# Reading a two-helix binder against a GTP-binding protein, one mutation at a time

The target is a GTP-binding protein from Flavobacteriales; the sequence shown may be one domain of it.

Target: MKKYPDQVVNTEGNFDASSKEYPTDLGAPFFEPILVDKSDQLKANRYFESRLKELREEYNNLIDDYKWTKLIYEASYNFQPITGEKYHLYEGKEQPFLSLINPNEWDKKHLGTFKLLNNGKWEKI

Starting binder, 64 residues: DEIEENLIFIEDMIREFLEQGKKISKQKPKSKKEKKFFSFFFQQILELLIELIELFFELLPFSQ

Structure prediction before any mutation:
Amino acid sequence: MKKYPDQVVNTEGNFDASSKEYPTDLGAPFFEPILVDKSDQLKANRYFESRLKELREEYNNLIDDYKWTKLIYEASYNFQPITGEKYHLYEGKEQPFLSLINPNEWDKKHLGTFKLLNNGKWEKI
Amino acid sequence: DEIEENLIFIEDMIREFLEQGKKISKQKPKSKKEKKFFSFFFQQILELLIELIELFFELLPFSQ
Repeated sequence: MKKYPDQVVNTEGNFDASSKEYPTDLGAPFFEPILVDKSDQLKANRYFESRLKELREEYNNLIDDYKWTKLIYEASYNFQPITGEKYHLYEGKEQPFLSLINPNEWDKKHLGTFKLLNNGKWEKI
Repeated sequence: DEIEENLIFIEDMIREFLEQGKKISKQKPKSKKEKKFFSFFFQQILELLIELIELFFELLPFSQ
């Protein structure tokens, strides 16, 4: 047994000269990477497509949260929202407004219900 | 070719996320609550951007 794994044997390329001088003009790829790479590429591509879809969905959700939260900070209200409490956003004449009044208690156009979180985000419910 | 299409999608997403991050970083908060909100979303965009960059470099070797 040699010092290294057996294929090493003789790492000196002590093979026949015929393999050195053999032209590969016939397109005889010694590694055939295309076949192996194609199978691995297809499997990897399915994985990456799934991850990209997940990341796009997370981003879209973040952007939606950002838009609603920004809109609520720009909305009209004359009270201090309490963290953890729910508030309703309604359409107004010049700008939307926030209220505790439930949508079934009046005929204002309800845009959504939101909760203020500790990080300053308004989470749509 | 599907690999290259996904690399292009990742690059487009990176550009989009970078542009959104710049928009958020330029916001001028009017209150401490709004400042926390801008910081939170900026951080979240950065975390997603880092994942996109990691995916890009994981996928790149398959494209030759």

All structures here are computed models, and whether a mutation strengthens or weakens binding is likewise a computed prediction, not a measurement.

## Leu55, Glu16 and Lys33, across both helices

Trial 1 takes the starting design as the current lead and makes the mutation p.Leu55Asn, late in binder helix 2. It is predicted to destabilize the complex severely, so the lead stays as it was. The binder's Leu55 sits against the target's Phe48, Arg51 and Leu52; with Asn55, the model no longer places the binder with any confidence. A likely reason is that asparagine is too polar to replace leucine in a largely greasy contact.

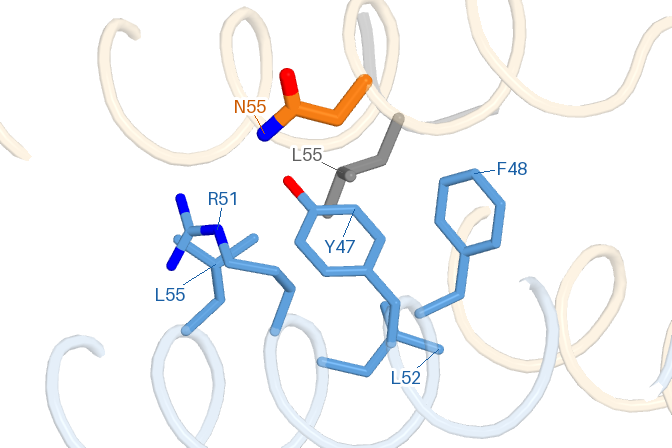
Close-up of p.Leu55Asn laid onto the earlier design's pose, with the old side chain gray, the new one orange and the target's Tyr47, Phe48, Arg51, Leu52 and Leu55 blue. Dashes in these pictures mark polar contacts in a single prediction; the discussion ignores those that don't recur across predictions.

Trial 2 makes the mutation p.Glu16Lys, in binder helix 1. It scores below the current lead and is dropped. Glu16 forms a salt bridge with the target's Arg56 and rests on its Tyr59. Lys16 loses the salt bridge and keeps only a faint touch on Tyr59, while the binder's Phe9 picks up a contact with Arg56. The probable cause is charge: lysine is positive, as Arg56 is.

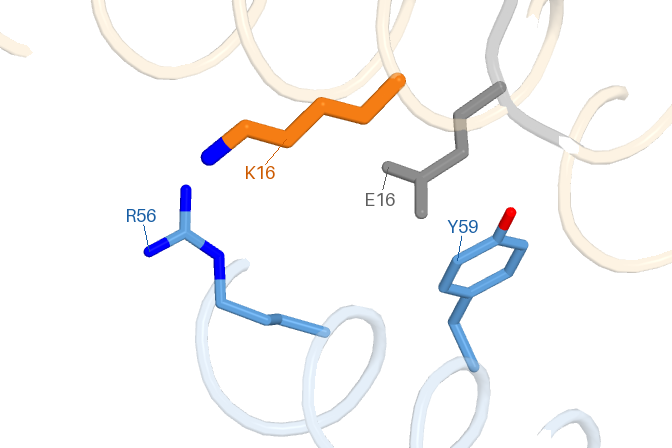
Close-up of p.Glu16Lys, with the target's Arg56 and Tyr59.

Trial 3 makes the mutation p.Lys33Ser, near the start of binder helix 2. It is expected to hurt, and the lead is unchanged. The side chain of Lys33 hydrogen-bonds to the backbone of the target's Pro81, whereas Ser33 has no lasting contact with the target. New contacts from the binder's Phe9 to Arg56 and from its Met13 to Tyr59 do not make up for this in the prediction. Serine is probably just too short to reach.

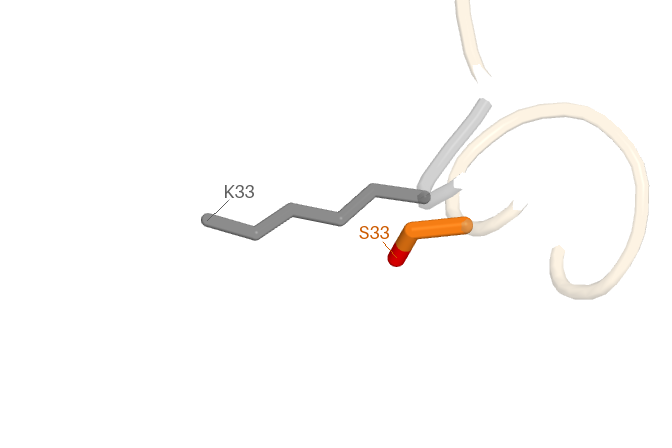
Close-up of p.Lys33Ser, with the old binder laid onto the new pose; no target residue is close enough to be drawn.

## The end of helix 2 and the face of helix 1

Trial 4 makes the mutation p.Leu59Val, in the last part of binder helix 2. It underperforms the current lead in silico and is not kept. Both Leu59 and Val59 lie against the target's Phe48, but with valine the neighboring Glu58 of the binder loses its own contact with Phe48. Valine is greasy too, so the smaller side chain may simply fill less of the space beside that ring.

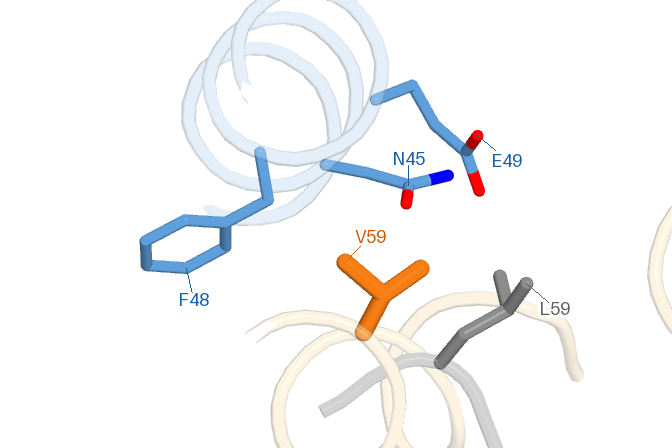
Close-up of p.Leu59Val, with the old binder laid onto the new pose and the target's Asn45, Phe48 and Glu49.

Trial 5 makes the mutation p.Phe62Met, three residues further on. It scores level with the current lead, which therefore stays. Phe62 touches the target's Ala44 and Phe48, and its backbone hydrogen-bonds to Gln41. Met62 keeps both contacts and adds one with Gln41, though the hydrogen bond is gone; the binder's Phe9 also gains Leu52. Methionine is large and greasy as well, which may be why so little changes.

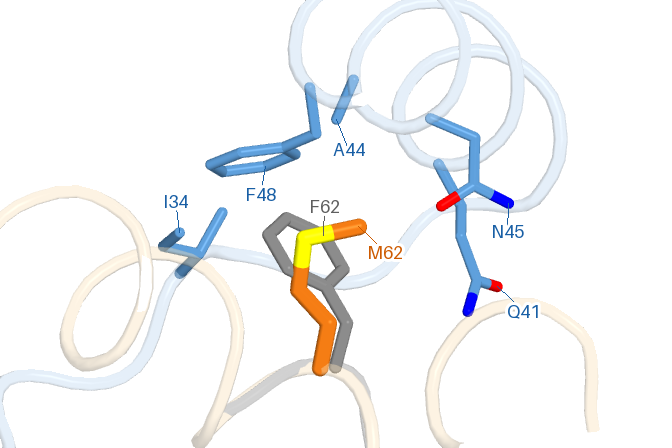
Close-up of p.Phe62Met, with the old binder laid onto the new pose and the target's Ile34, Gln41, Ala44, Asn45 and Phe48.

Trial 6 returns to helix 1 with the mutation p.Glu16Tyr. It is predicted to bind more weakly than the current lead, and Glu16 remains. The salt bridge with the target's Arg56 and the contact with Tyr59 both vanish, Tyr16 finds no lasting partner, and the binder's Gln20 lets go of Ile63. Tyrosine carries no charge to offer Arg56, which fits the result for lysine at the same position.

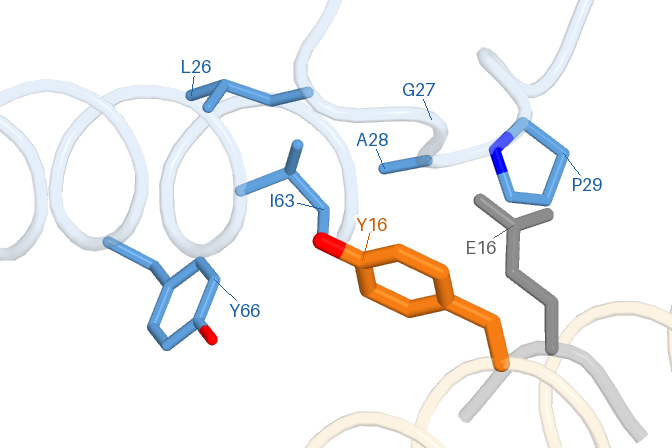
Close-up of p.Glu16Tyr, with the old binder laid onto the new pose and the target's Leu26, Gly27, Ala28, Pro29, Ile63 and Tyr66.

Trial 7 makes the mutation p.Glu2Lys, at the start of helix 1. Its predicted binding matches that of the current lead, so it is not carried forward. Glu2 hydrogen-bonds to the target's Asn45 but sits near Glu49, a like charge. Lys2 turns that repulsion into a salt bridge with Glu49 and still touches Asn45, without the hydrogen bond. The gain and the loss may roughly cancel.

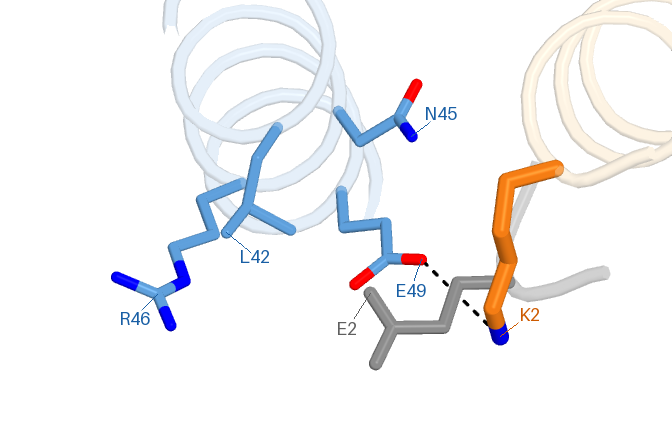
Close-up of p.Glu2Lys, with the target's Leu42, Asn45, Arg46 and Glu49.

Trial 8 makes the mutation p.Phe17Tyr, in the middle of helix 1. It neither helps nor hurts in the prediction, and the lead stands. Phe17 lies against the target's Tyr59. Tyr17 keeps that contact, its side chain adds a hydrogen bond to the backbone of the target's Leu55, and the binder's Met13 gains Leu52. These additions do not show up as tighter predicted binding, and the contacts don't say why.

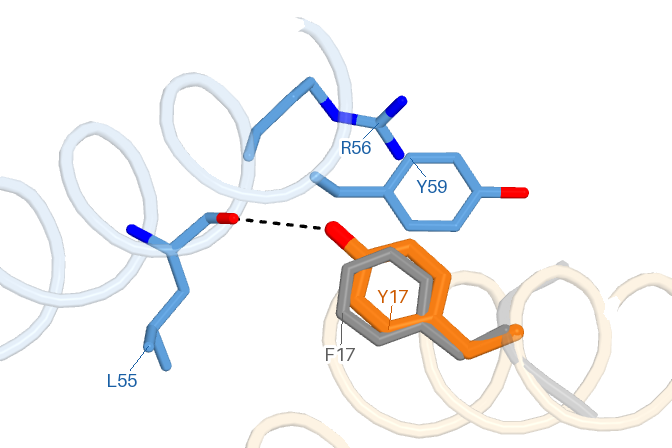
Close-up of p.Phe17Tyr, with the target's Leu55, Arg56 and Tyr59.

## The length of helix 2

Trial 9 makes the mutation p.Phe40Leu, in the first half of helix 2. It performs on a par with the current lead in silico and is set aside. Phe40 and Leu40 both touch the target's Asn119. Elsewhere, the binder's Phe9 gains Leu52 and its Gln27 gains a hydrogen bond to Tyr66. One greasy side chain has replaced another here, which may explain the small effect.

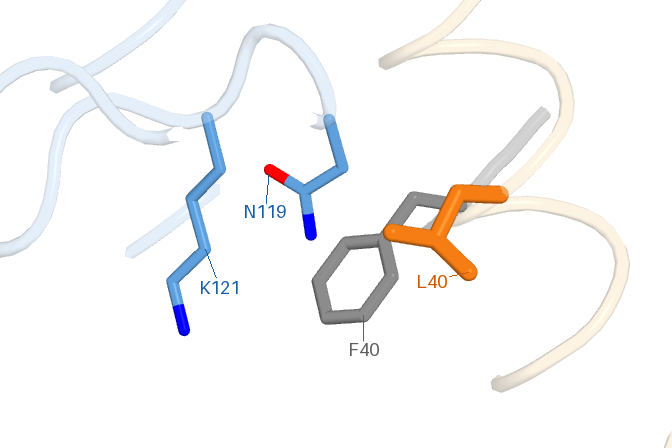
Close-up of p.Phe40Leu, with the target's Asn119 and Lys121.

Trial 10 makes the mutation p.Leu48Arg, in the middle of helix 2. It scores far below the current lead and is rejected. Leu48 nestles among the target's Glu58, Tyr59 and Leu62; with Arg48, the model cannot settle on a trustworthy placement. Although Glu58 could in principle attract an arginine, a bulky charge probably fits poorly where leucine meets Tyr59 and Leu62.

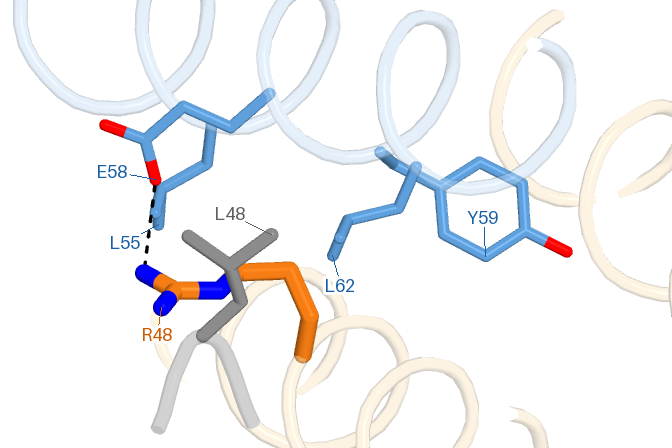
Close-up of p.Leu48Arg, with the target's Leu55, Glu58, Tyr59 and Leu62.

Trial 11 makes the mutation p.Glu34Leu, near the start of helix 2. It is expected to hurt badly, and the lead keeps Glu34. That glutamate has a single listed contact, with the target's Tyr73, yet Leu34 leaves the model without a reliable pose. The loss of a charged, polar side chain may matter, but one contact hardly accounts for so large a drop.

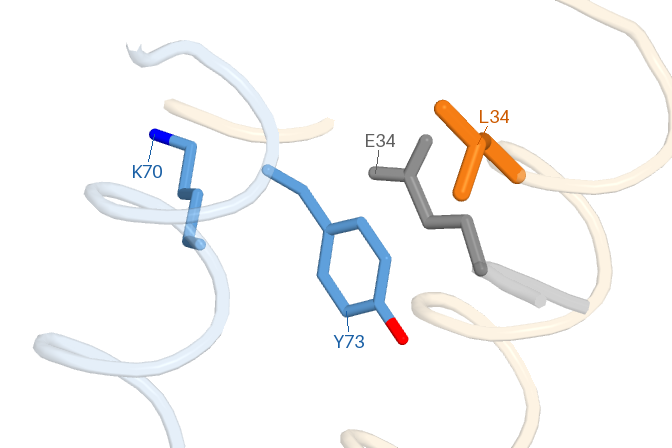
Close-up of p.Glu34Leu, with the target's Lys70 and Tyr73.

Trial 12 makes the mutation p.Glu51Asp, in the second half of helix 2. The prediction barely moves, so the lead is retained. Glu51 forms a salt bridge with the target's Arg51 and touches Leu55, but lies near the like charge of Glu58. Asp51 keeps only the Leu55 contact. The shorter acid loses an attraction and a repulsion together, which might balance out.

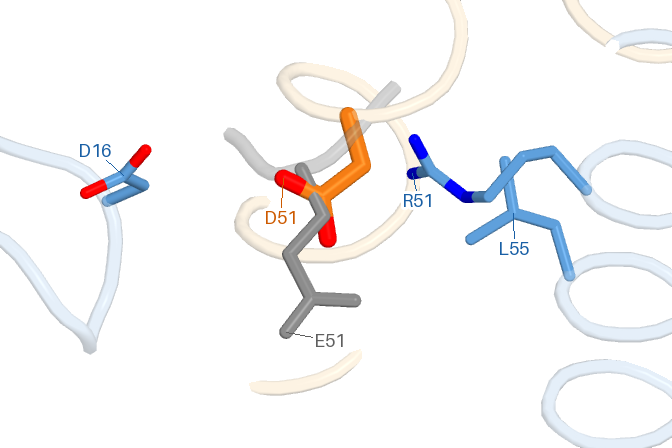
Close-up of p.Glu51Asp, with the target's Asp16, Arg51 and Leu55.

## From Ile3 to the strand and loop edge

Trial 13 makes the mutation p.Ile3Trp, near the start of helix 1. It comes out even with the current lead and is not adopted. Ile3 touches only the target's Asn45, while Trp3 reaches Gln41, Ala44, Asn45 and Phe48. The larger aromatic ring covers more of the target, but that is not predicted to tighten binding, and the contacts don't explain why.

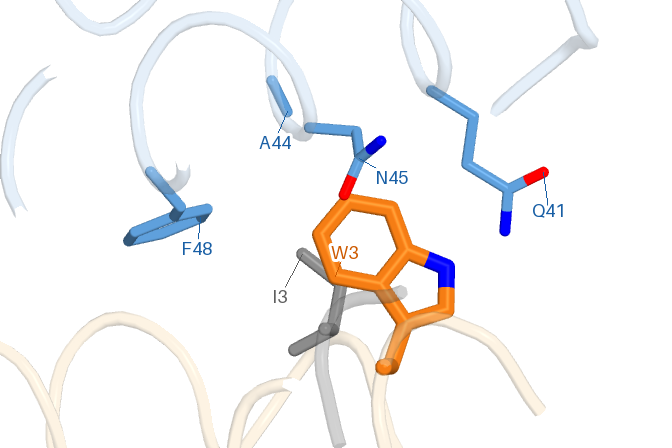
Close-up of p.Ile3Trp, with the target's Gln41, Ala44, Asn45 and Phe48.

Trial 14 comes back to position 40 with the mutation p.Phe40Tyr. It is predicted to stabilize the complex, and it becomes the current lead. Phe40 rests on the target's Asn119; Tyr40 brushes only lightly against Asn119 and Lys121, so the contacts alone don't account for the gain. Perhaps tyrosine's polar hydroxyl, absent from both phenylalanine and leucine, suits these polar neighbors.

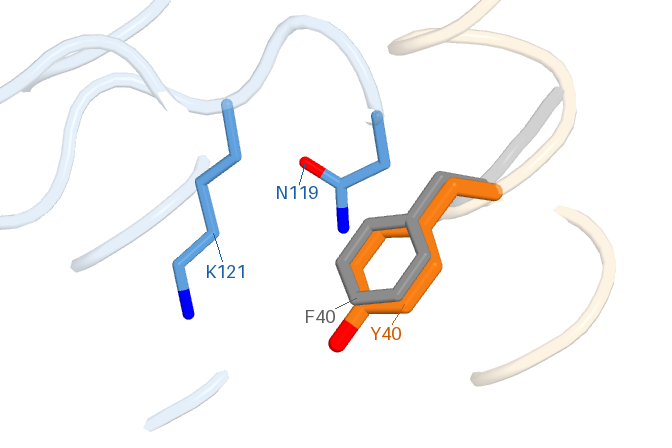
Close-up of p.Phe40Tyr, with the target's Asn119 and Lys121.

Trial 15, now built on the Tyr40 design, makes the mutation p.Glu34Ile. It falls far short of the current lead in silico and is discarded. Ile34 loses the contact with the target's Tyr73, and the whole pose shifts. The binder's Ile3 leaves Asn45, Ile10 leaves Leu52 and Glu16 loses its salt bridge with Arg56, while Phe9 gains Arg56 and Met13 gains Tyr59. As with leucine, a greasy side chain here probably misses the glutamate's charge or polarity.

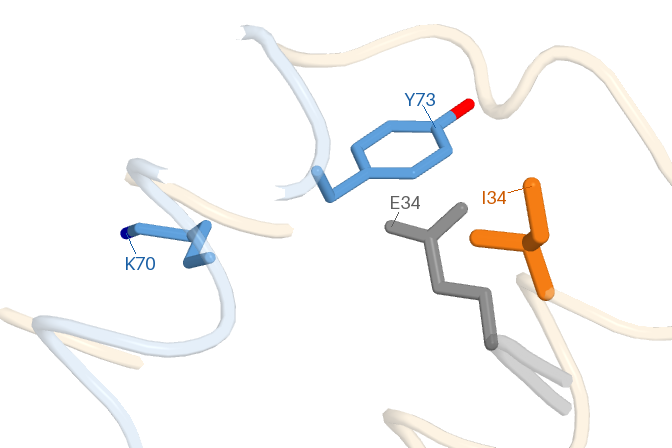
Close-up of p.Glu34Ile, with the target's Lys70 and Tyr73.

Trial 16 makes the mutation p.Phe37Met, one turn before Tyr40. It outperforms the current lead in silico and is carried forward. Both side chains touch the target's Tyr66, Thr69, Tyr73 and Gly120, and the backbone hydrogen bond with Asn119 persists. Met37 gives up Lys121, which Tyr40 now contacts more firmly; the binder's Phe41 gains Thr69, while its Ile45 loses Tyr59 and Leu62. With gains and losses this mixed, the contacts don't settle the cause.

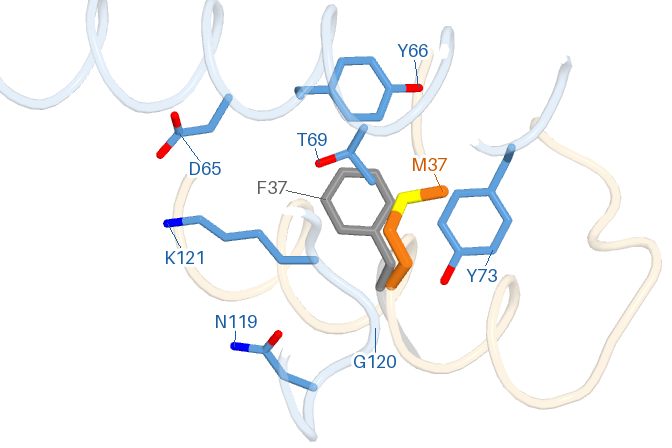
Close-up of p.Phe37Met, with the target's Asp65, Tyr66, Thr69, Tyr73, Asn119, Gly120 and Lys121.

Trial 17 makes the mutation p.Phe62Trp, at the end of helix 2. It is indistinguishable from the current lead in predicted binding and is not kept. Phe62 touches the target's Ala44 and Phe48; Trp62 adds Asp40 and Gln41, plus a hydrogen bond from its backbone to Gln41. The position again seems tolerant of large, greasy side chains.

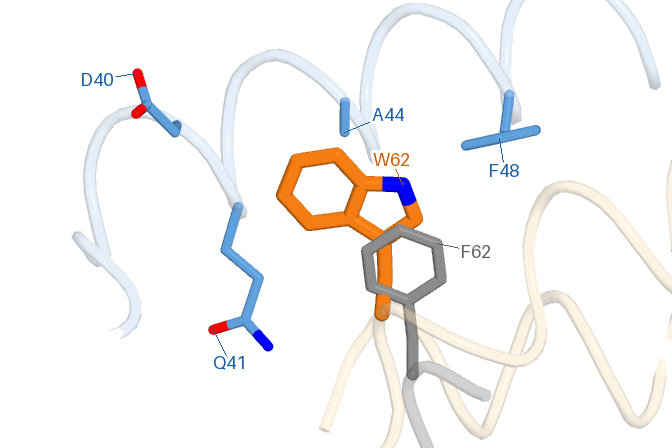
Close-up of p.Phe62Trp, with the target's Asp40, Gln41, Ala44 and Phe48.

The overall best is therefore the design carrying p.Phe40Tyr and p.Phe37Met, predicted to bind far more tightly than the start.

Final binder: DEIEENLIFIEDMIREFLEQGKKISKQKPKSKKEKKMFSYFFQQILELLIELIELFFELLPFSQ

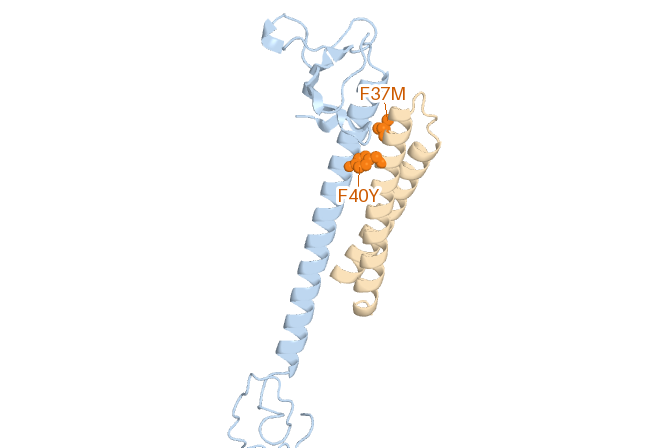
The whole final complex, with the target pale blue, the binder pale orange and the side chains that differ from the start as orange spheres.

## What this target wants from a binder

The predictions favor a greasy stripe along binder helix 2. Leucine at positions 48 and 55 meets a patch that includes the target's Phe48, Leu52, Tyr59 and Leu62, and the polar or charged replacements tried there are predicted to cost a great deal. Leucine also looks preferable to the smaller valine at position 59.

Charge matters around that stripe. Position 16 favors glutamate, facing the target's Arg56, over both lysine and tyrosine. Position 34 favors glutamate over leucine or isoleucine, although its one contact, with Tyr73, doesn't explain how strongly. At position 33, a long lysine is favored over a short serine.

Near the target's Asn119 and Lys121, tyrosine at position 40 is favored over phenylalanine, with leucine no better than phenylalanine. Methionine at position 37 is favored over phenylalanine, but it was tried only alongside Tyr40, so its effect without that tyrosine is unknown.

Positions 2, 3, 17, 51 and 62 tolerate the changes tried, with little predicted effect. Trp3 and Trp62 carry a further lesson: touching more of the target does not by itself predict tighter binding. The predictions advise against putting polar or charged groups into the leucine stripe, and against giving up the glutamates at 16 and 34.